Engineer: The target is a plasmid stabilization protein from the Rhizobium/Agrobacterium group: MKLRFTPDAVRDLEELRDWLMPRSPSGHRHVVSAIRAALLRIQDQPQSGRPTARPDIREAIEPRYGFILPYTVRGNVLWVLRVYNARRHPLIWTDDSFG

The starting design is a 79-residue minibinder: DLGLSEIDFVFILIVSMTEFKEVRKKGHAVLDAVMEGDRKAALKAASSLFKYYIDHMEPDEDNKYAIRMLKKIIKKLKQ

Predicted starting complex, target first:
């Protein structure tokens, strides 16, 4: 299954990098690795995400750092809609989650 | 900073998860080098992946896009 990111998801990843990379380059590497692992799981098993209020949207839960990855499947494409942390206000990152 | 855009990074992330084993392995090497900020390693890995696409992958629309992206990424890494 092909994997694509919406413009919003790309911005989420950019904001994560901009905040985390200067503060903890190793933390950024670990977070990206964890997000990649969650994406590989839903790519292999697209029905594994939890349902949402939107019937066409499911969410992968990245359990180590608490990222939420809402996605939708359109044909043979898995669209990642957002990349945000459930433990914080969306698009706002703090030091207490990453060490 | 290697001078790569977020779109470049997303492409590298996607190619590191492709179903094609050799592309995935080489893509993961690019991702690791970029995440480390190692310009020389990133250039070497991206060049190896680009050569693999040219030598082994049929130029369908997805593979043509990958070749274009890798050309741009390599050019940025040389700067």
């Amino acid at each position: 299954m092909k994997l694509r990111f919406t413009p919003d998801a790309v911005r989420d990843l950019e904001e994560l990098r901009d905040w985390l990379m200067p503060r903890s380059p190793s933390g950024h590497r670990h977070v990206v690795s964890a997000i990649r692992a969650a994406l590989l799981r839903i790519q292999d098993q697209p029905q594994s995400g939890r349902p949402t209020a939107r019937p066409d949207i499911r969410e992968a839960i990245e359990p180590r750092y608490g990222f939420i990855l809402p996605y939708t499947v359109r044909g043979n494409v898995l669209w990642v809609l957002r990349v945000y942390n459930a433990r914080r206000h969306p698009l706002i990152w703090t030091d207490d989650s990453f060490g | 900073d290697l001078g790569l855009s977020e779109i470049d990074f997303v492409f590298i992330l996607i190619v590191s998860m492709t179903e094609f084993k050799e592309v995935r392995k080489k893509g993961h090497a690019v991702l690791d080098a970029v995440m480390e900020g190692d310009r020389k390693a990133a250039l070497k890995a991206a060049s190896s992946l680009f050569k693999y696409y040219i030598d082994h992958m049929e130029p369908d629309e997805d593979n043509k896009y990958a070749i274009r992206m890798l050309k741009k990424i390599i050019k940025k890494l040389k700067q």

How does it sit?

Analyst: Every structure and outcome here is a prediction, not a measurement, and real binding may differ. The binder's first helix lies across the target's helices and F5 on a neighboring strand. Its second helix meets target H28, R29, V32 and R36, while binder D62 forms a salt bridge with target K2. The best design so far is the template for each mutant.

Engineer: What does V10F do to the interaction?

Analyst: It is predicted to loosen it greatly. Binder V10, in the first helix, rests against target F5 and V10. With phenylalanine there is no reliable placement for the binder, perhaps because the ring is too large for that space.

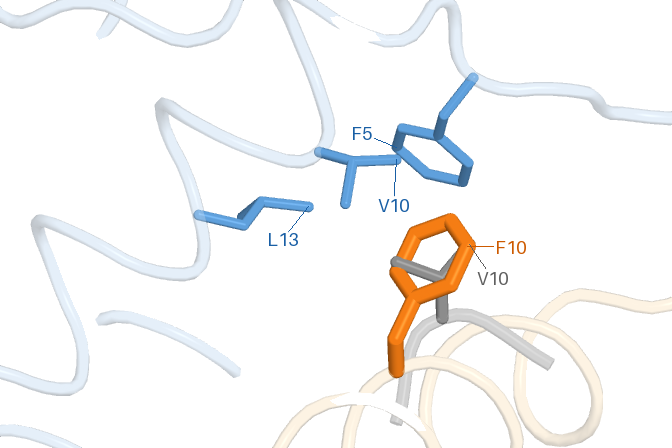
V10F beside target F5, V10 and L13, with the old side chain gray, the new one orange and target residues blue. The close-ups each come from a single predicted structure, whose polar contacts are dashed; only those that persist from model to model count as bonds in the text.

Engineer: Does I14N help or harm binding?

Analyst: It helps, in the prediction, and becomes the template. This first-helix position trades packing against target F5 for a hydrogen bond to the backbone of target L3, while binder L13 picks up contact with F5. An amide can pair with a strand's backbone as isoleucine cannot, which may contribute.

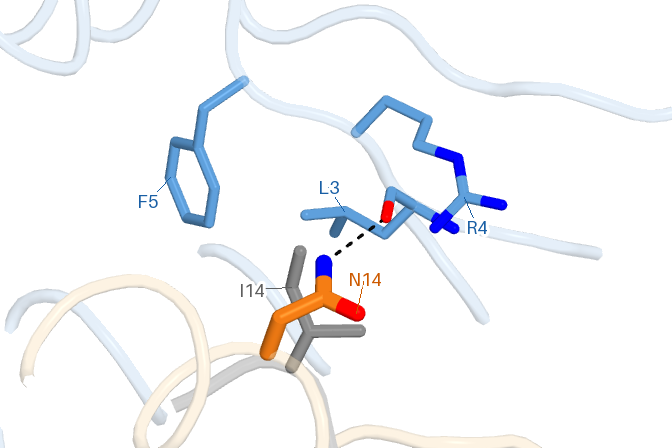
I14N beside target L3, R4 and F5.

Engineer: Is the E36N mutant better, worse or a tie?

Analyst: A predicted tie, so the template stays. Binder E36, in the second helix, lies against target R29 and forms a salt bridge with it. Asparagine makes a hydrogen bond there, apparently an adequate substitute.

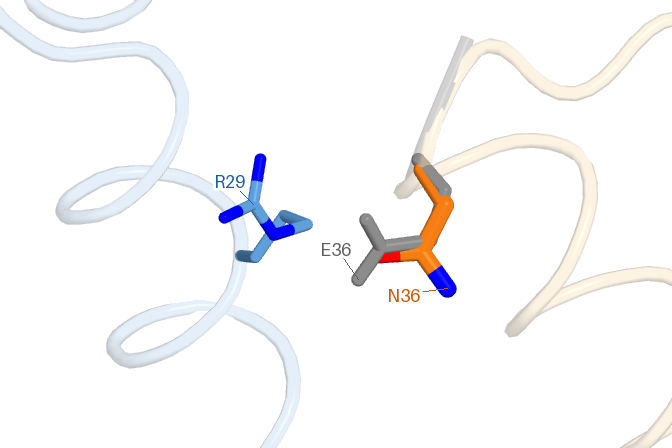
E36N beside target R29.

Engineer: Does E19K outperform the template?

Analyst: No, it is expected to do far worse. Binder E19, in a loop, touches target M1 and hydrogen-bonds to its backbone. The mutant has no dependable pose. A positive charge may be unwelcome near the target's amino terminus and K2.

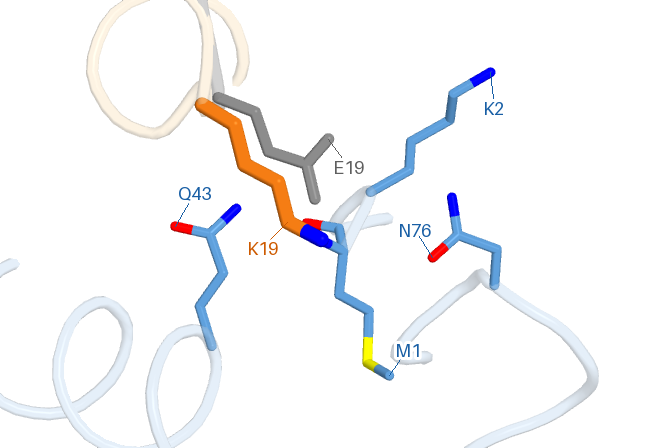
E19K laid onto the template's pose, near target M1, K2 and Q43.

Engineer: How does E6D affect the interaction?

Analyst: The computed interaction is much looser. Binder E6, in the first helix, forms a salt bridge with target R17, leans on target E14 and hydrogen-bonds to its backbone. With aspartate the binder's position becomes uncertain. The shorter side chain may hold the same charge in a poorer spot.

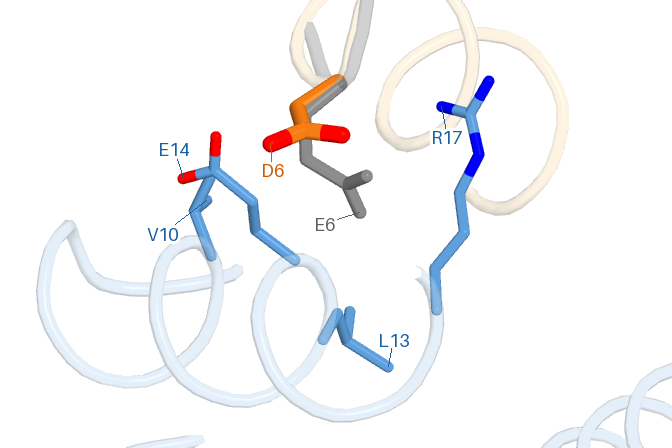
E6D laid onto the template's pose, near target L13, E14 and R17.

Engineer: Tell me plainly whether N14G helps or harms.

Analyst: It harms predicted binding badly. Glycine removes the side chain that bonds to the backbone of target L3, and no convincing complex emerges. Its flexibility could also unsettle the binder's first helix.

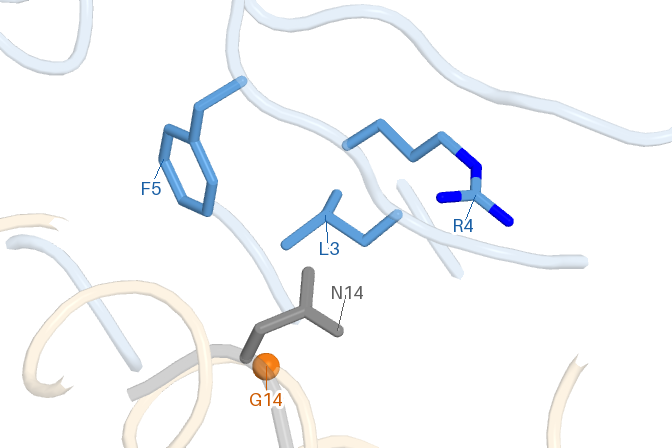
N14G beside target L3, R4 and F5.

Engineer: Better, worse or tie for H28D?

Analyst: Worse, as modelled. Binder H28, in the second helix, lies against target R36, and aspartate swaps that packing for a salt bridge. Opposite charges look attractive, but the ring's contact with the arginine seems to be worth more.

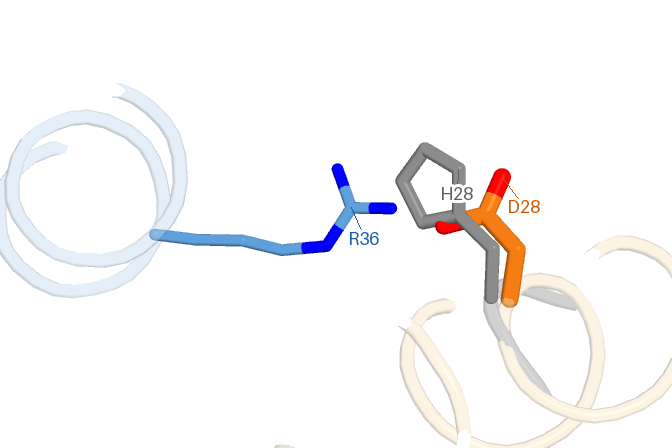
H28D beside target R36.

Engineer: Is it fair to say E6N outperforms the template?

Analyst: Yes, by a large predicted margin, and it is carried forward. Asparagine still leans on target E14 and replaces the salt bridge with hydrogen bonds to target R17 and D18. Binder F9 gains contact with target R17 and H28, and binder L13 with target L13, though binder V10 loses target F5. Since similarly sized aspartate fares so poorly, a neutral amide probably suits the acidic neighbors E14 and D18 better.

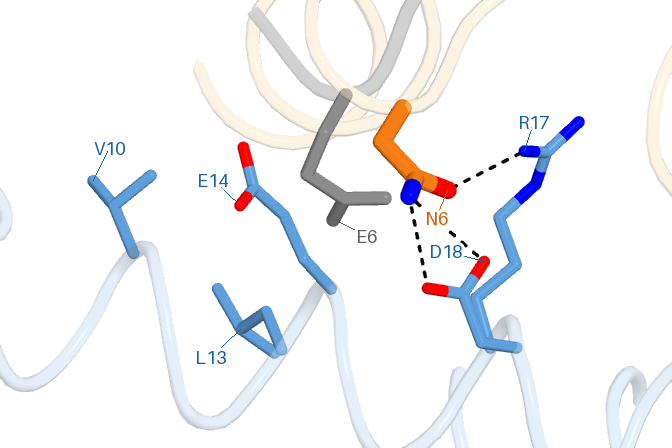
E6N beside target E14, R17 and D18.

Engineer: What does L13M do to the interaction?

Analyst: It is expected to loosen it. Binder L13, in the first helix, sits against target L13 and R36. Methionine keeps both and also reaches target V32 and I35, so the contacts do not explain the loss. Holding a more flexible chain in place may carry a cost.

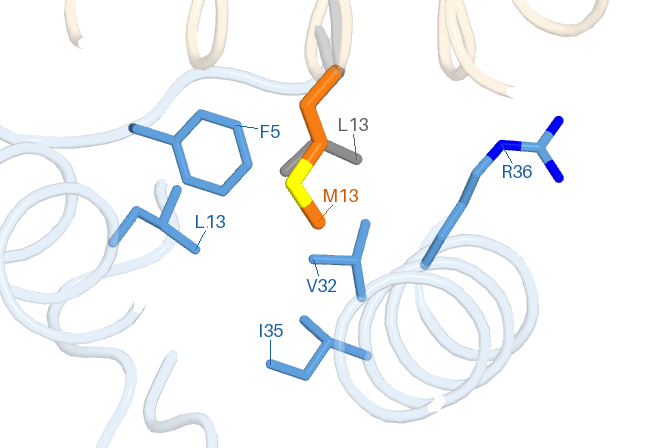
L13M beside target L13, V32, I35 and R36.

Engineer: Does S5D help or harm?

Analyst: It harms modelled binding. This binder loop position only grazes target R17 with either serine or aspartate, leaving the cause unclear.

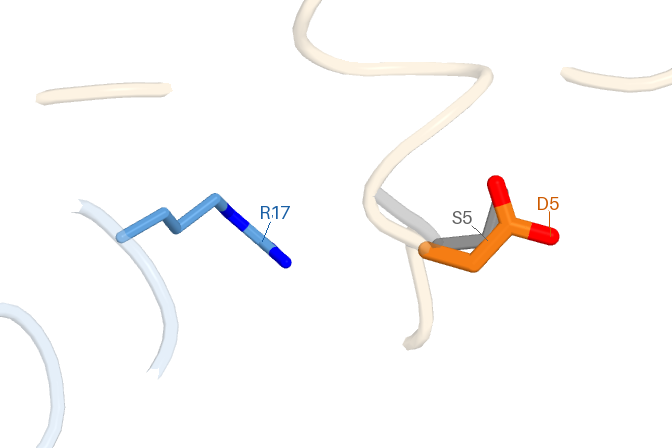
S5D beside target R17.

Engineer: How would you tag M35W: better, worse or tie?

Analyst: Far worse, by prediction. Binder M35, in the second helix, covers target H28, R29 and V32, and tryptophan loses H28. Binder L4 also loses its backbone hydrogen bond to target R17, while binder S16 and E36 lose packing against target R36 and R29, respectively. Such scattered losses suggest that the bulky ring shifts the binder.

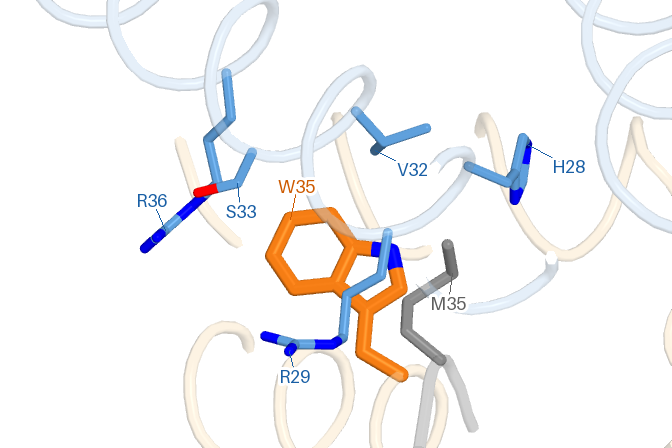
M35W beside target H28, R29 and V32.

Engineer: Does V10R beat the template?

Analyst: No, its expected binding falls far short. The binder's valine touches target V10, and arginine leaves the complex without a trustworthy arrangement. Taken with phenylalanine, this suggests a hydrophobic spot with little room for a large side chain.

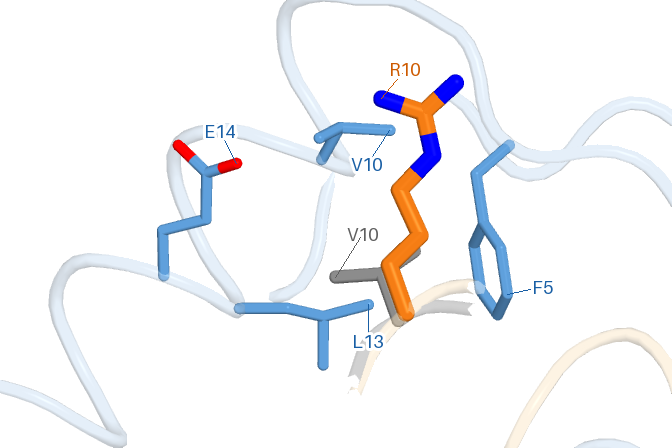
V10R laid onto the template's pose, near target F5, V10, L13 and E14.

Engineer: What happens to the interaction with S16E?

Analyst: It loosens sharply in the prediction. Binder S16, in the first helix, nestles against target R36 and makes hydrogen bonds with it, one involving backbone. Glutamate could in principle pair with arginine, yet the mutant cannot be placed reliably. The close fit probably calls for a small side chain.

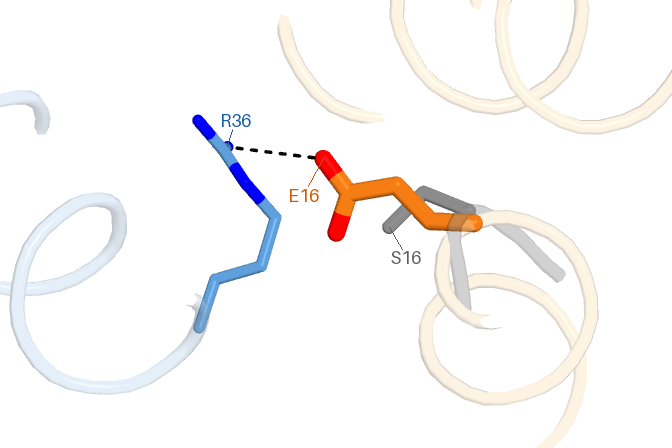
S16E beside target R36.

Engineer: Is L31I a help or a harm?

Analyst: A severe harm to computed binding. Binder L31, in the second helix, only brushes target V32 and R36, yet isoleucine leaves the pose uncertain. Those light contacts hardly account for it, though branching nearer the backbone may disturb the binder's own packing.

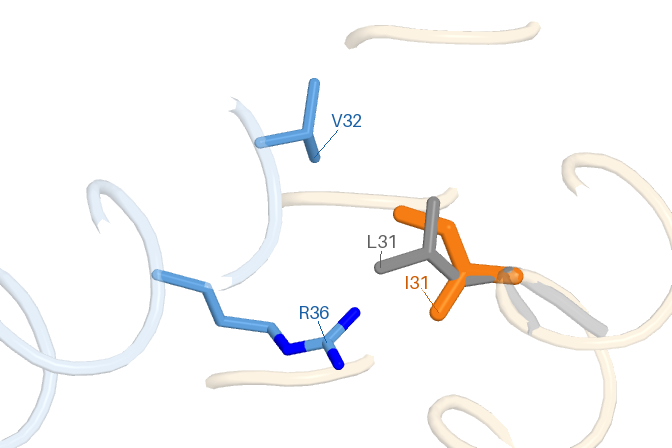
L31I beside target V32 and R36.

Engineer: Is N14K better, worse or level?

Analyst: Better, as predicted, and the template takes this replacement. Asparagine at this stage both bonds to the backbone of target L3 and touches target F5. Lysine keeps the F5 contact, gives up the bond and brings a positive charge close to target R4. That would ordinarily be unfavorable, so the contacts leave the gain unexplained.

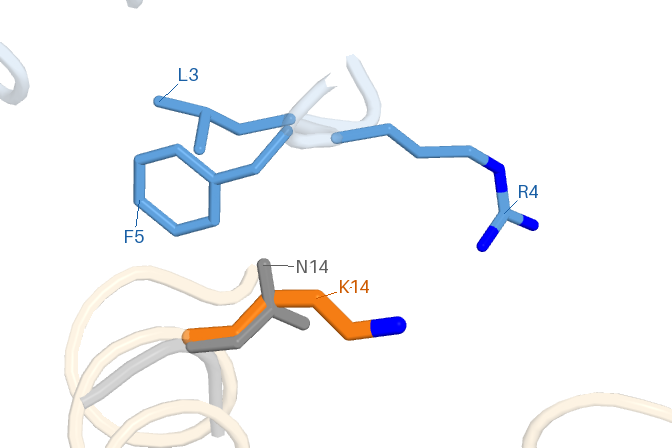
N14K beside target L3, R4 and F5.

Engineer: With N6 and K14 in the binder, does E36N outperform the template?

Analyst: No, predicted performance is on par, and glutamate stays. Again a hydrogen bond to target R29 stands in for the salt bridge and packing, suggesting the charge is dispensable.

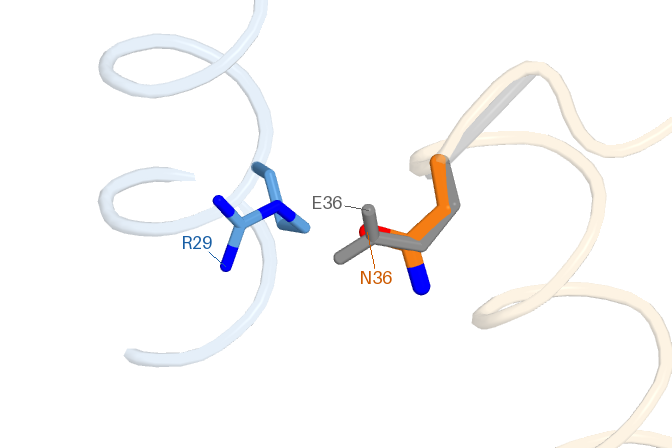
E36N beside target R29.

Engineer: Say what L31R does to the interaction.

Analyst: It is modelled as much looser. In this template binder L31 rests on target V32, and with arginine no clear docking arrangement appears. A long, charged side chain probably fits poorly where leucine's shape meets a hydrophobic surface.

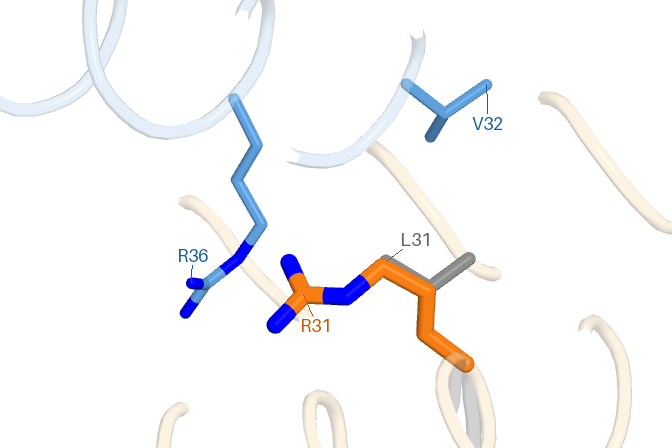
L31R laid onto the template's pose, near target V32 and R36.

Engineer: Does F9I help or harm binding?

Analyst: It is expected to harm it greatly. Binder F9, in the first helix, spans target R17, H28 and V32. The mutant's placement is unreliable, plausibly because isoleucine, though hydrophobic, lacks the ring's breadth.

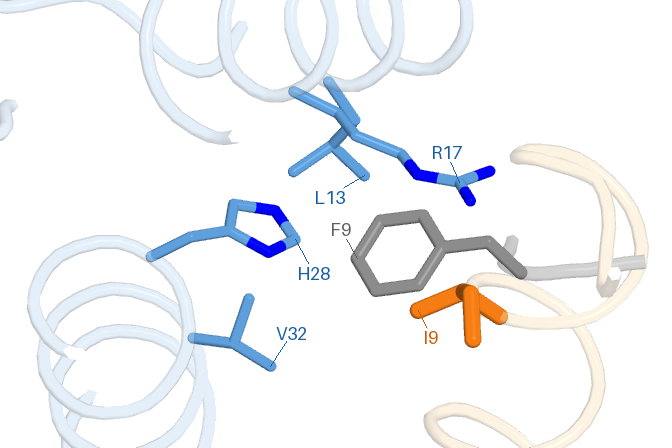
F9I beside target R17, H28 and V32.

Engineer: And M17V: better, worse or tie?

Analyst: Better in the prediction, so it is kept. Binder M17, in the first helix, contacts target F5, R36, L39 and L40, with a backbone hydrogen bond to target Q43. Valine exchanges F5 for target L3 and retains the rest. Binder V10 gains target F5 and L13, and binder L13 gains target L39, although binder R24 loses a hydrogen bond to Q43. The compact side chain may let the helix settle closer.

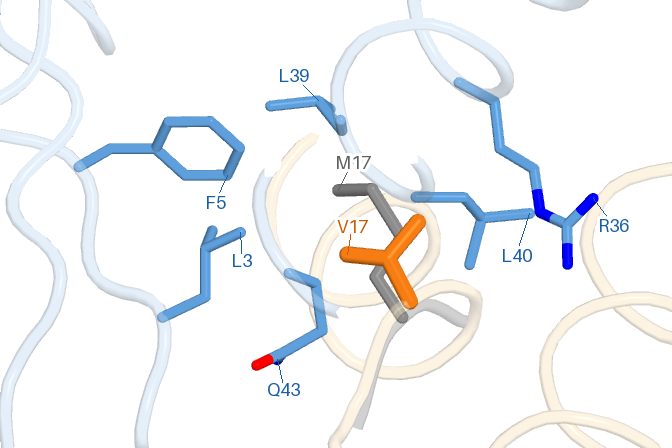
M17V beside target L3, F5, R36, L39, L40 and Q43.

Engineer: Which design is best overall?

Analyst: The one carrying E6N, I14K and M17V, predicted to bind far better than the start: DLGLSNIDFVFILKVSVTEFKEVRKKGHAVLDAVMEGDRKAALKAASSLFKYYIDHMEPDEDNKYAIRMLKKIIKKLKQ

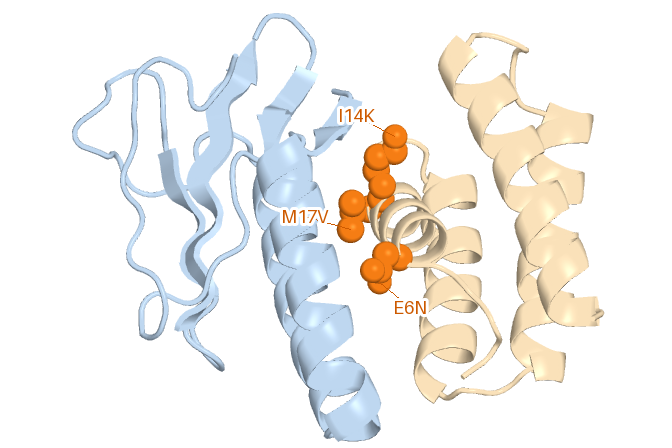
The final complex, with the target pale blue, the binder pale orange and the side chains that differ from the start as orange spheres.

Engineer: What does this target want from a binder?

Analyst: The predictions favor a closely fitted hydrophobic face on the binder's first helix: an aromatic ring at 9 across target R17, H28 and V32, a small valine at 10 against target F5, V10 and L13, and leucine at 13 and valine at 17 toward target R36 and L39. On the second helix they favor leucine at 31 and methionine at 35 over target V32.

Around that core, they favor a neutral amide at binder position 6 for target R17 and D18, serine at 16 and histidine at 28 for target R36, and glutamate at 19 for target M1. At binder position 14, lysine does best of those tried, while 36 accepts glutamate or asparagine.

They argue against bulk at binder positions 10 and 35, glycine at 14, positive charge at 19 or 31, and acidic residues at 5, 6, 16 or 28, despite the target arginines nearby. Even conservative hydrophobic replacements at 9, 13 and 31 weaken predicted binding, so shape appears to matter as much as chemical class.